Mutational analysis of an antibody Fv designed against isoleucyl-tRNA synthetase

A phenylalanine on a helix, with glutamate, arginine and leucine side chains nearby, marks the site addressed here on isoleucyl-tRNA synthetase from Gammaproteobacteria. All structures and binding effects described are computed, and none has been measured.

Target sequence: MNDDFWDELLKVRGEVNKVIEQARADKKVGGSLEAAVTLYADADLAAKLNALGDELRFVLLTSGANVADYASASADAQQSELLKGLKVALE

Starting Fv: VH: QVQLVESGGGSVQPGRSLRLSCEASGFSVNSGVMHWVRQPPGKGLEWVSSILSSISYRAYADSVKGRFTISRDNARNSLYLQMNSLRLEDTAFYYCAKLADRKGGEFFGFYYWGQGTLVTVSS VL: QSVLTQPPSASGTPGQRVTISCSGSSSNIGYGDAYWYQQLPGTAPKLLIYRSDKRHSGVPDRFSGSRSGTSASLAISGLRSEDEADYYCAAFDLNEVFLVVFGTGTKVTVL

In silico complex, binder last:
């Protein structure tokens, strides 16, 4: 993995953290390891996220992490302001 | 049965190098996140380094960045810590540790620890 | 580098309840969870509590954990002489990918 890949992964984690912090503020979860997330990602980003396989949740510090196609995002998925091809939903 | 056995500790002078080994049995070193944790004699635990199995990402404590390198060897089912430019404050027992896998509880924690190997850095 | 702050010692007589605090920050305990390790004299640490309040397999139910805000707590009820050990909290920290921070450690003495 190169530095550009890790920089993008850290941006994804930042966007996931924003969603989880809001859910904690709304008292929907107590901490990140109570949250499982779905990342709706465009093809290029999804390929990078899928390279981590089961270890993606370790990078995100969540109980689970699923990757799905961007176009399939549910209505409650939150559009990332930083990453145009990413929406994040709590499960 | 899961076991982790550390070796390679010893006494060395400051500025020298050592390589620690951790041989795993009962699981593959490539099947999860593995760690090195150290403990100076009579003192507390300090995380040193972690390695992810799916990618080449390696994390290091600030105190060892640029001097220590974590790696694994799938053929020998072993984890390594290459320690260069050793300092007096690197004196410690060094443990390798593994997070539990999904079937043993998919939780972030150091569930399996070795017994440790002592590194002494002294003039 | 961040550390989790624990009292250096705690003590009690057999049968008493002892609690150990672990103070962190929003980037570690406040975001995620806390873990607790027991280290008996001369041995490697053993996992006691994971994800703040869950006992590892084989851990007696007199050990319990909790988390609130940026702090965590370990409680030992019905204190026994075999509980005399060092106790460490731990958490992952968001400042780096897969950064682990340990607590300063608490020596529990049974009087």

Numbering is sequential along each chain and follows no antibody scheme. Initially the phenylalanine, target Phe58, lies against heavy-chain Val33 and Phe108 and light-chain Phe98. Heavy-chain CDR2 meets target Trp6 and Glu55, while light-chain CDR1 covers target Asn17, Ser32 and Leu33. Each round mutates the current lead, and its mutations are carried forward only if they improve on it.

1. Heavy-chain Arg58Ala removes a side chain with no stable target contact, and light-chain Phe92Trp enlarges a CDR3 ring resting on target Leu61. The predicted gain is large, and both are kept. The tryptophan still meets Leu61, the alanine makes no contact, and heavy-chain Tyr57 gains a hydrogen bond to target Trp6. Broader coverage of the leucine or a resettled heavy-chain CDR2 could be responsible.

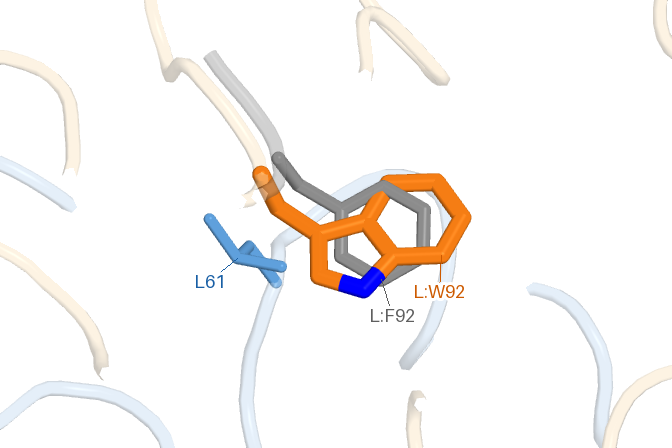
Light-chain Phe92Trp beside target Leu61, with the old side chain gray, the new one orange and the target blue. Here and below, any dashes link polar atoms that lie close in one sampled model; only those that persist from model to model count as bonds in the text.

2. Heavy-chain Ser56Asn and light-chain Glu96Lys alter residues that graze target Met1 and Arg13, respectively. The pair is inferior by the score. The asparagine makes no lasting contact, and the lysine only brushes target Leu10 and Arg13. Placing a positive charge near that arginine may be unfavorable.

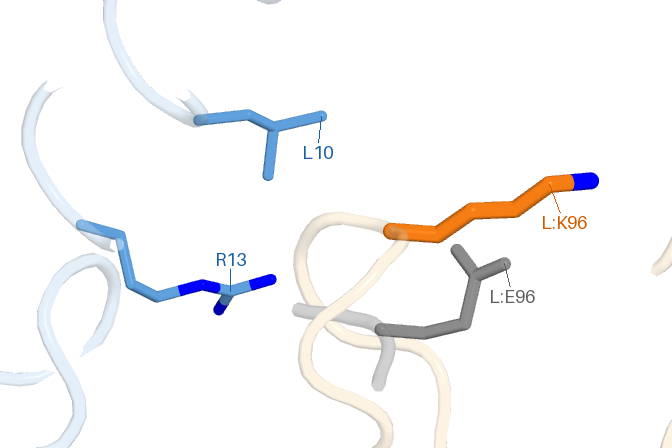
Light-chain Glu96Lys with target Leu10 and Arg13.

3. Heavy-chain Leu99Val shortens a residue lying on target Phe58. It accompanies light-chain Glu96Lys, near target Arg13, and light-chain Val97Leu, where valine contacts target Trp6, Arg13 and Val59. Predicted binding is weaker. The new leucine reaches target Trp6, Leu9 and Leu10, and the lysine backbone bonds to Arg13, but the new valine scarcely reaches Phe58. Looser packing there, or the charge reversal, may explain the loss.

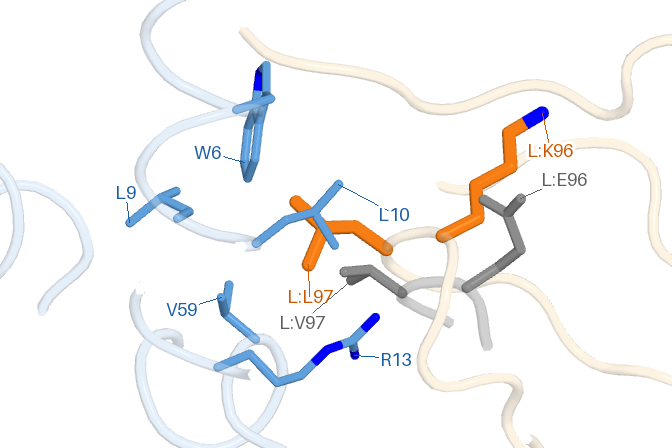
Light-chain Val97Leu and Glu96Lys with target Trp6, Leu10, Arg13 and Val59.

4. Heavy-chain Arg102Tyr and light-chain Gly32Tyr replace residues that skim target Arg57 and target Gly31 and Ser32, respectively. Light-chain Tyr31Phe removes the hydroxyl from a residue hydrogen-bonded to target Asn17. The calculation favors the set, which becomes the current lead. Heavy-chain Tyr102 bonds to target Arg57 and lies against Phe58, light-chain Tyr32 covers target Ser32, Leu33 and Leu61, and light-chain Phe31 stays against target Asn17. The added rings probably bury more nonpolar surface.

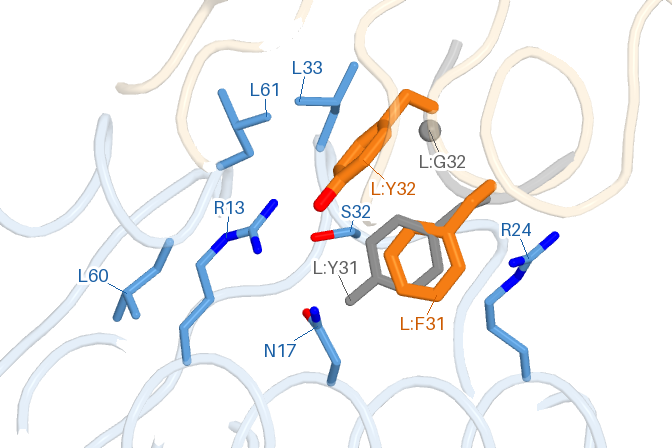
Light-chain Tyr31Phe and Gly32Tyr with target Asn17, Ser32, Leu33 and Leu61.

5. Light-chain Phe98Leu removes a ring from target Phe58, alongside heavy-chain Ser56Asn and light-chain Glu96Lys at the fringe near target Met1 and Arg13. The result is a predicted loss. The lysine backbone bonds to Arg13, but neither the leucine nor the asparagine holds a contact. Uncovering Phe58 is a plausible cost, although the other two mutations are already disfavored as a pair.

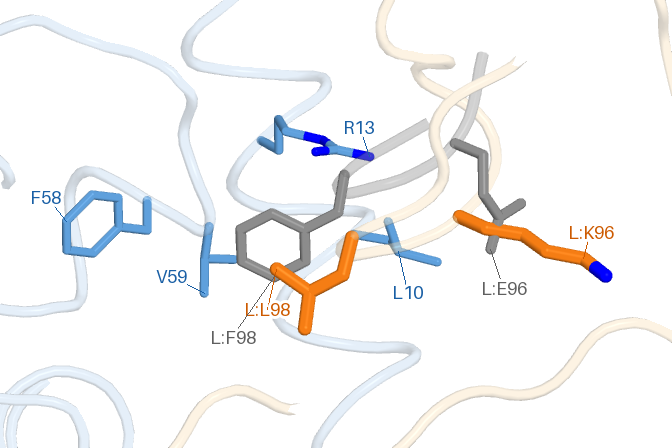
Light-chain Phe98Leu and Glu96Lys with target Leu10, Arg13, Phe58 and Val59.

6. Heavy-chain Phe107Tyr modifies a CDR3 ring contacting target Leu33, Arg57, Phe58, Leu61 and Thr62, while light-chain Val97Leu extends a residue touching target Arg13 and Val59. The pair is predicted to be tolerated, without gain, and is not kept. The leucine adds target Trp6 and Leu10. The tyrosine disengages, but heavy-chain Phe108 takes over much of its patch, which may compensate.

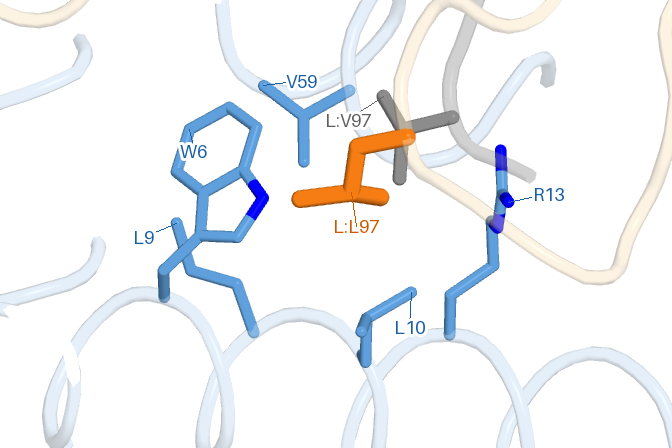
Light-chain Val97Leu among target Trp6, Leu10, Arg13 and Val59.

7. Heavy-chain Tyr102Glu replaces the ring on target Arg57 and Phe58, and heavy-chain Gly105Trp replaces a glycine whose backbone bonds to that arginine. Together they are predicted to be damaging. The glutamate forms no stable salt bridge or other contact, and the tryptophan rests on target Ser63, apparently a poor exchange for the former interactions.

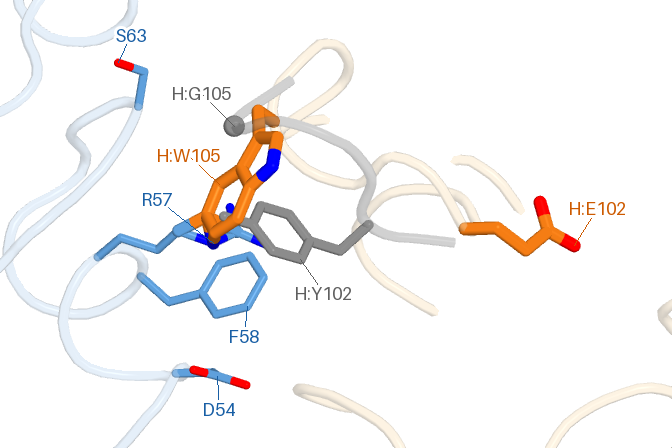
Heavy-chain Gly105Trp and Tyr102Glu with target Asp54, Arg57, Phe58 and Ser63.

8. Heavy-chain Gly105Ser changes the same glycine, and light-chain Arg51Pro removes a CDR2 arginine that touches target Leu33 and pairs with target Glu34. Predicted binding is stronger, and both are carried forward. Each new residue contacts Leu33, and heavy-chain Phe108 displaces Phe107 there. A better-seated heavy-chain CDR3 may outweigh the lost salt bridge.

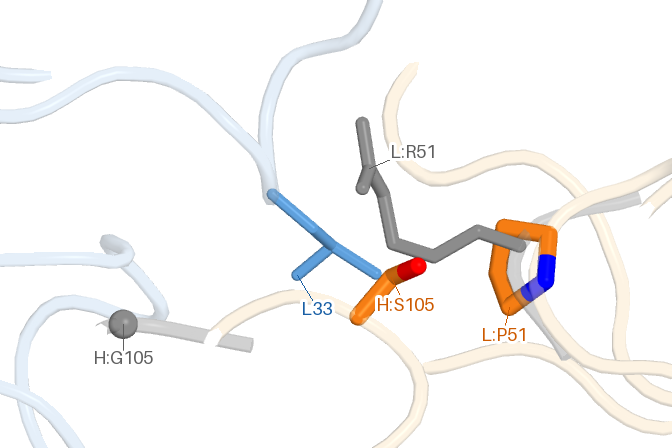
Heavy-chain Gly105Ser and light-chain Arg51Pro at target Leu33, with the old binder superposed on the new pose.

9. Heavy-chain Leu52Trp enlarges a residue on target Trp6 and Glu55. Light-chain Gly30Arg alters a backbone partner of target Arg24, and light-chain Phe31Gln replaces a ring spanning target Asn17, Ile20, Glu21 and Ser32. A large predicted loss follows. The tryptophan meets target Glu55 and Phe58 and the arginine pairs with Glu21, but the glutamine retains only Asn17 and Ser32. Reduced helix coverage and lost heavy-chain CDR2 hydrogen bonds are likely contributors.

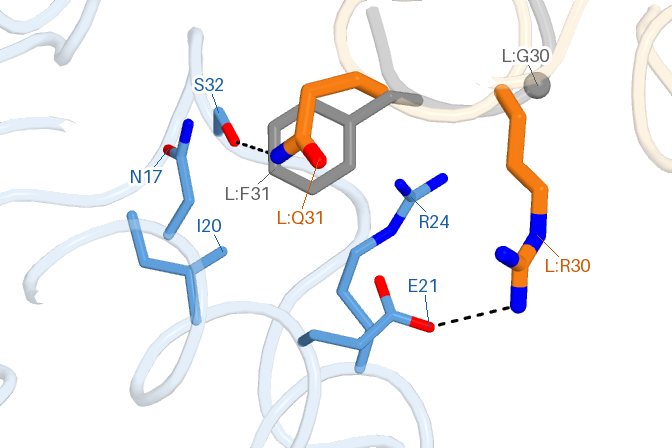
Light-chain Phe31Gln and Gly30Arg with target Asn17, Ile20, Glu21, Arg24 and Ser32.

10. Heavy-chain Ser54Asp changes a serine hydrogen-bonded to target Glu55 and the target Leu52 backbone. Light-chain Leu94Val shortens a residue contacting target Arg13 and Asn17. The calculation disfavors this variant. The valine keeps the backbone bond to Arg13, whereas the aspartate loses all stable contact, probably because it lacks a donor hydroxyl and repels the glutamate.

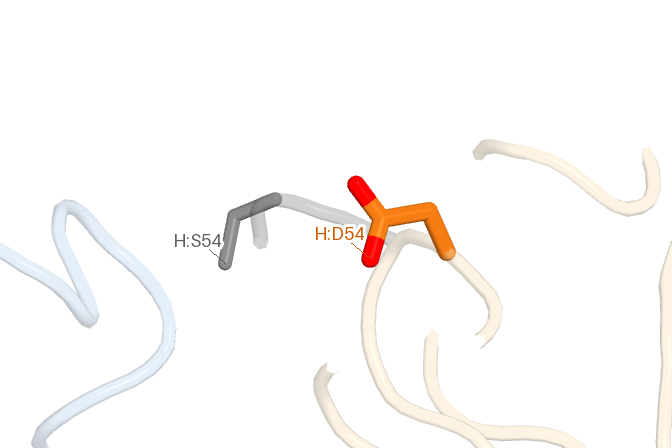
Heavy-chain Ser54Asp, with the old binder superposed on the new pose and no target residue near enough to draw.

11. Heavy-chain Ile55Gly removes a side chain lying on target Phe5, Ala51 and Leu52. Light-chain Tyr32Asn replaces a residue that bonds to target Arg13 and covers target Ser32, Leu33 and Leu61. The variant is far inferior by the score. The glycine is disengaged and the asparagine only grazes Leu61, suggesting that hydrophobic burial suffers in both regions.

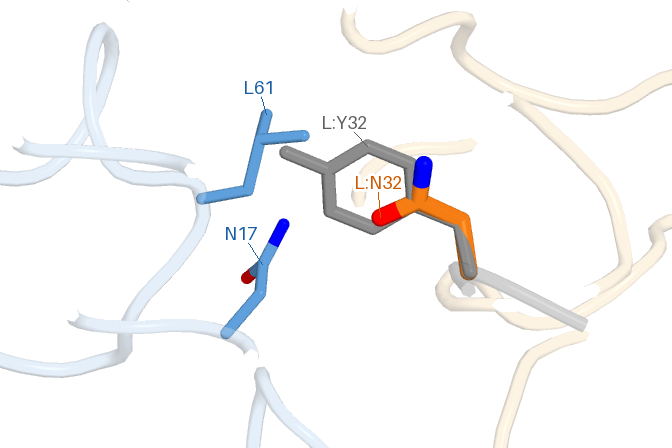
Light-chain Tyr32Asn with target Asn17 and Leu61, the old binder overlaid on the new pose.

12. Heavy-chain Ile55Gly, at that same isoleucine, is paired with heavy-chain Phe108Ala, which removes a ring from target Leu33, Arg57, Phe58, Leu61 and Thr62. Predicted binding weakens. Neither small residue holds the target. Heavy-chain Phe107 moves onto Leu33 and Thr62, perhaps cushioning the loss.

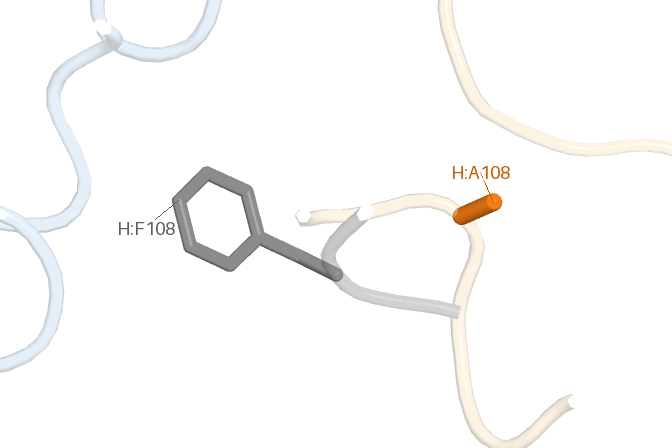
Heavy-chain Phe108Ala, with the old binder overlaid on the new pose and no target residue within drawing range.

13. Heavy-chain Leu52Tyr changes the residue on target Trp6 and Glu55, and heavy-chain Ser56Thr changes one skimming target Met1. These mutations are predicted to be damaging. The tyrosine merely brushes target Glu55 and Val59, the threonine makes no contact, and neighboring packing loosens. As in round 9, an aromatic ring may be too bulky here.

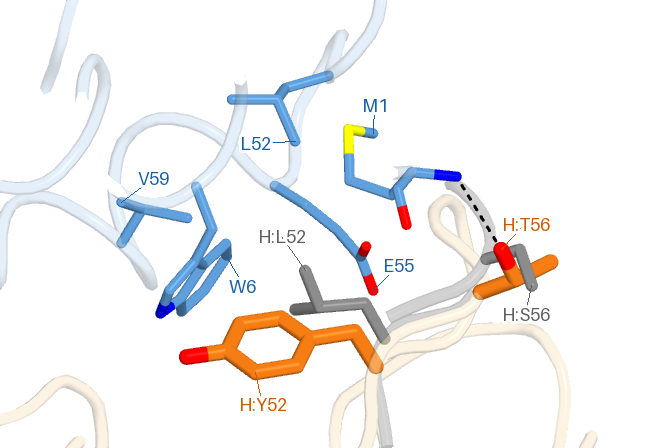
Heavy-chain Leu52Tyr and Ser56Thr with target Met1, Trp6, Glu55 and Val59.

14. Light-chain Phe31Thr replaces the ring across target Asn17, Ile20, Glu21 and Ser32, while light-chain Asp33His alters a residue without stable contact. The calculation strongly disfavors the pair. The threonine makes only glancing contacts, and the histidine hardly reaches target Arg24. Taken with round 9, this suggests that a small polar residue cannot stand in for the ring.

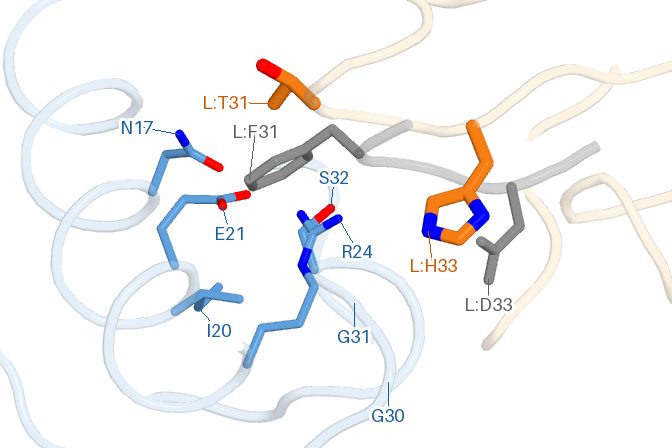
Light-chain Phe31Thr and Asp33His with target Asn17, Ile20, Glu21, Arg24 and Ser32.

15. Heavy-chain Ser53Ala removes a hydroxyl bonded to target Glu55. Light-chain Leu94Thr changes a contact with target Arg13 and Asn17, and light-chain Val97Leu one with target Trp6, Leu10 and Arg13. The combination is predicted to be advantageous and becomes the current lead. The alanine disengages and the threonine touches only lightly, but the leucine adds target Val59. Heavy-chain Gly32 now bonds to Glu55 through its backbone, and light-chain Asp33 pairs with target Arg24. These shifts may act jointly, since earlier sets containing this leucine bring no gain.

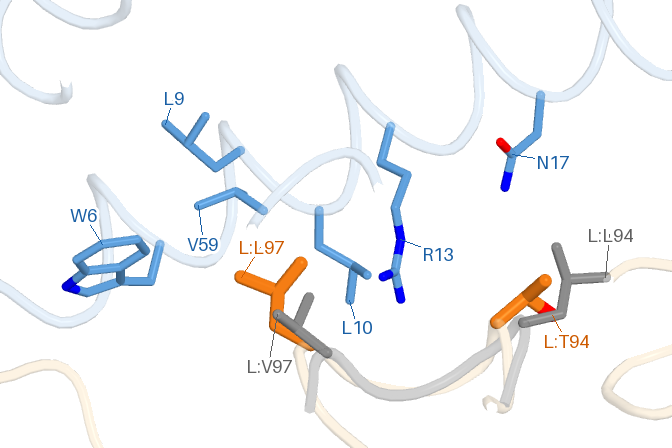
Light-chain Val97Leu and Leu94Thr with target Trp6, Leu10, Arg13, Asn17 and Val59.

16. Heavy-chain Val33Gly strips a side chain from target Phe58, heavy-chain Ser105Arg changes a residue now out of contact, and light-chain Tyr32Ile replaces the ring on target Leu33 and Leu61. Predicted binding is much weaker. The arginine touches Leu33 and forms a salt bridge with target Glu34, but the glycine offers only a backbone bond to target Glu55, and the isoleucine retains only Leu61. Lost packing seems to outweigh the polar additions.

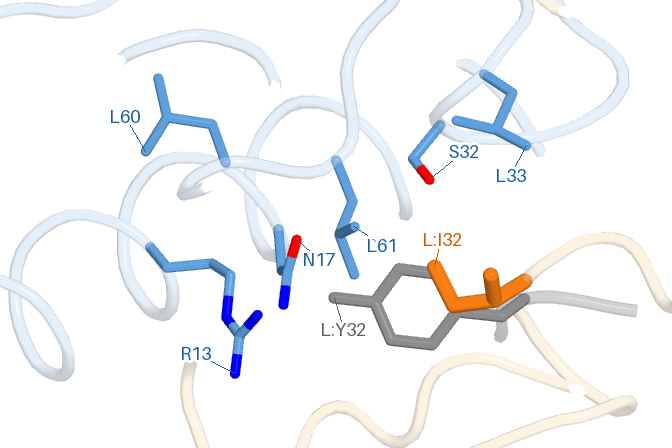
Light-chain Tyr32Ile with target Ser32, Leu33, Leu60 and Leu61.

17. Heavy-chain Val33Ala and Tyr102Ile alter two neighbors of target Phe58, the tyrosine also lying along target Arg57. Predicted binding is essentially unchanged, so the current lead stands. The alanine still reaches Phe58, and the isoleucine keeps just the backbone bond to Arg57. New heavy-chain hydrogen bonds to target Glu55 and Leu52 may offset the missing ring.

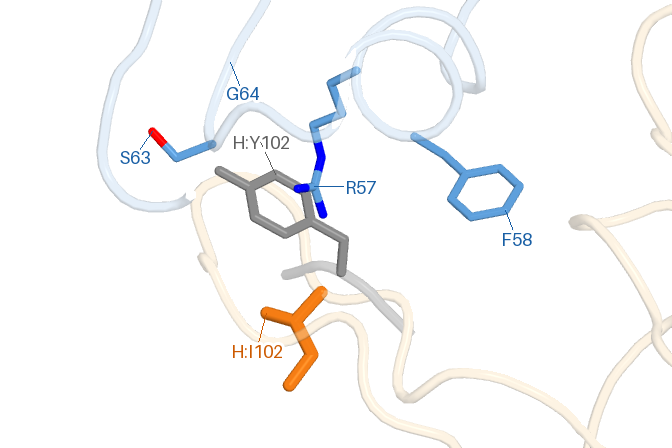
Heavy-chain Tyr102Ile with target Arg57, Phe58, Ser63 and Gly64.

The best design overall comes from round 15. It is far superior to the start by the score, and its interface is modelled with confidence. It carries heavy-chain Ser53Ala, Arg58Ala, Arg102Tyr and Gly105Ser, with light-chain Tyr31Phe, Gly32Tyr, Arg51Pro, Phe92Trp, Leu94Thr and Val97Leu.

Final Fv: VH: QVQLVESGGGSVQPGRSLRLSCEASGFSVNSGVMHWVRQPPGKGLEWVSSILASISYAAYADSVKGRFTISRDNARNSLYLQMNSLRLEDTAFYYCAKLADYKGSEFFGFYYWGQGTLVTVSS VL: QSVLTQPPSASGTPGQRVTISCSGSSSNIGFYDAYWYQQLPGTAPKLLIYPSDKRHSGVPDRFSGSRSGTSASLAISGLRSEDEADYYCAAWDTNELFLVVFGTGTKVTVL

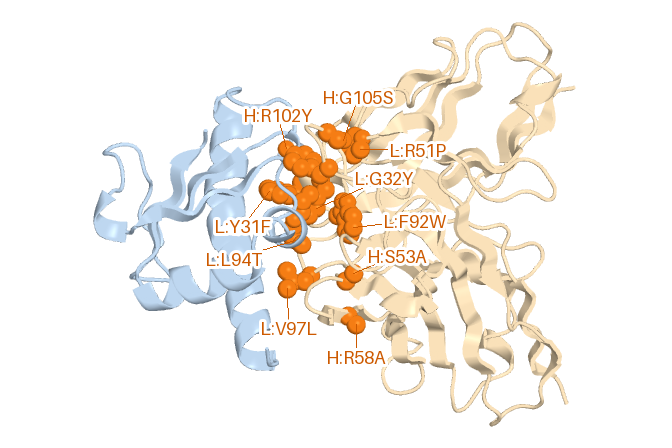
The final complex, with the target pale blue, the binder pale orange and side chains that differ from the start as orange spheres.

Because no mutation is tested alone, preferences at single positions remain inferences. The predictions chiefly favor aromatic coverage of the target patch formed by Leu33, Phe58 and Leu61, supplied by heavy-chain Phe108 and light-chain Tyr32, Trp92 and Phe98, with support from heavy-chain Leu99. They also favor a ring at light-chain 31 against target Asn17 and Ile20, and aliphatic side chains at heavy-chain 55 and light-chain 97 around target Trp6. Target Glu55 suits neutral hydrogen-bond donors such as heavy-chain Ser54 and backbone amides. Heavy-chain 33 and 102 accept valine with tyrosine, or alanine with isoleucine.

The predictions disfavor sets that put acids at heavy-chain 54 or 102, bulky rings at heavy-chain 52, glycine at heavy-chain 33 or 55, lysine at light-chain 96, or nonaromatic residues at light-chain 31 or 32. On this surface they favor keeping close nonpolar packing over trading it for a new salt bridge.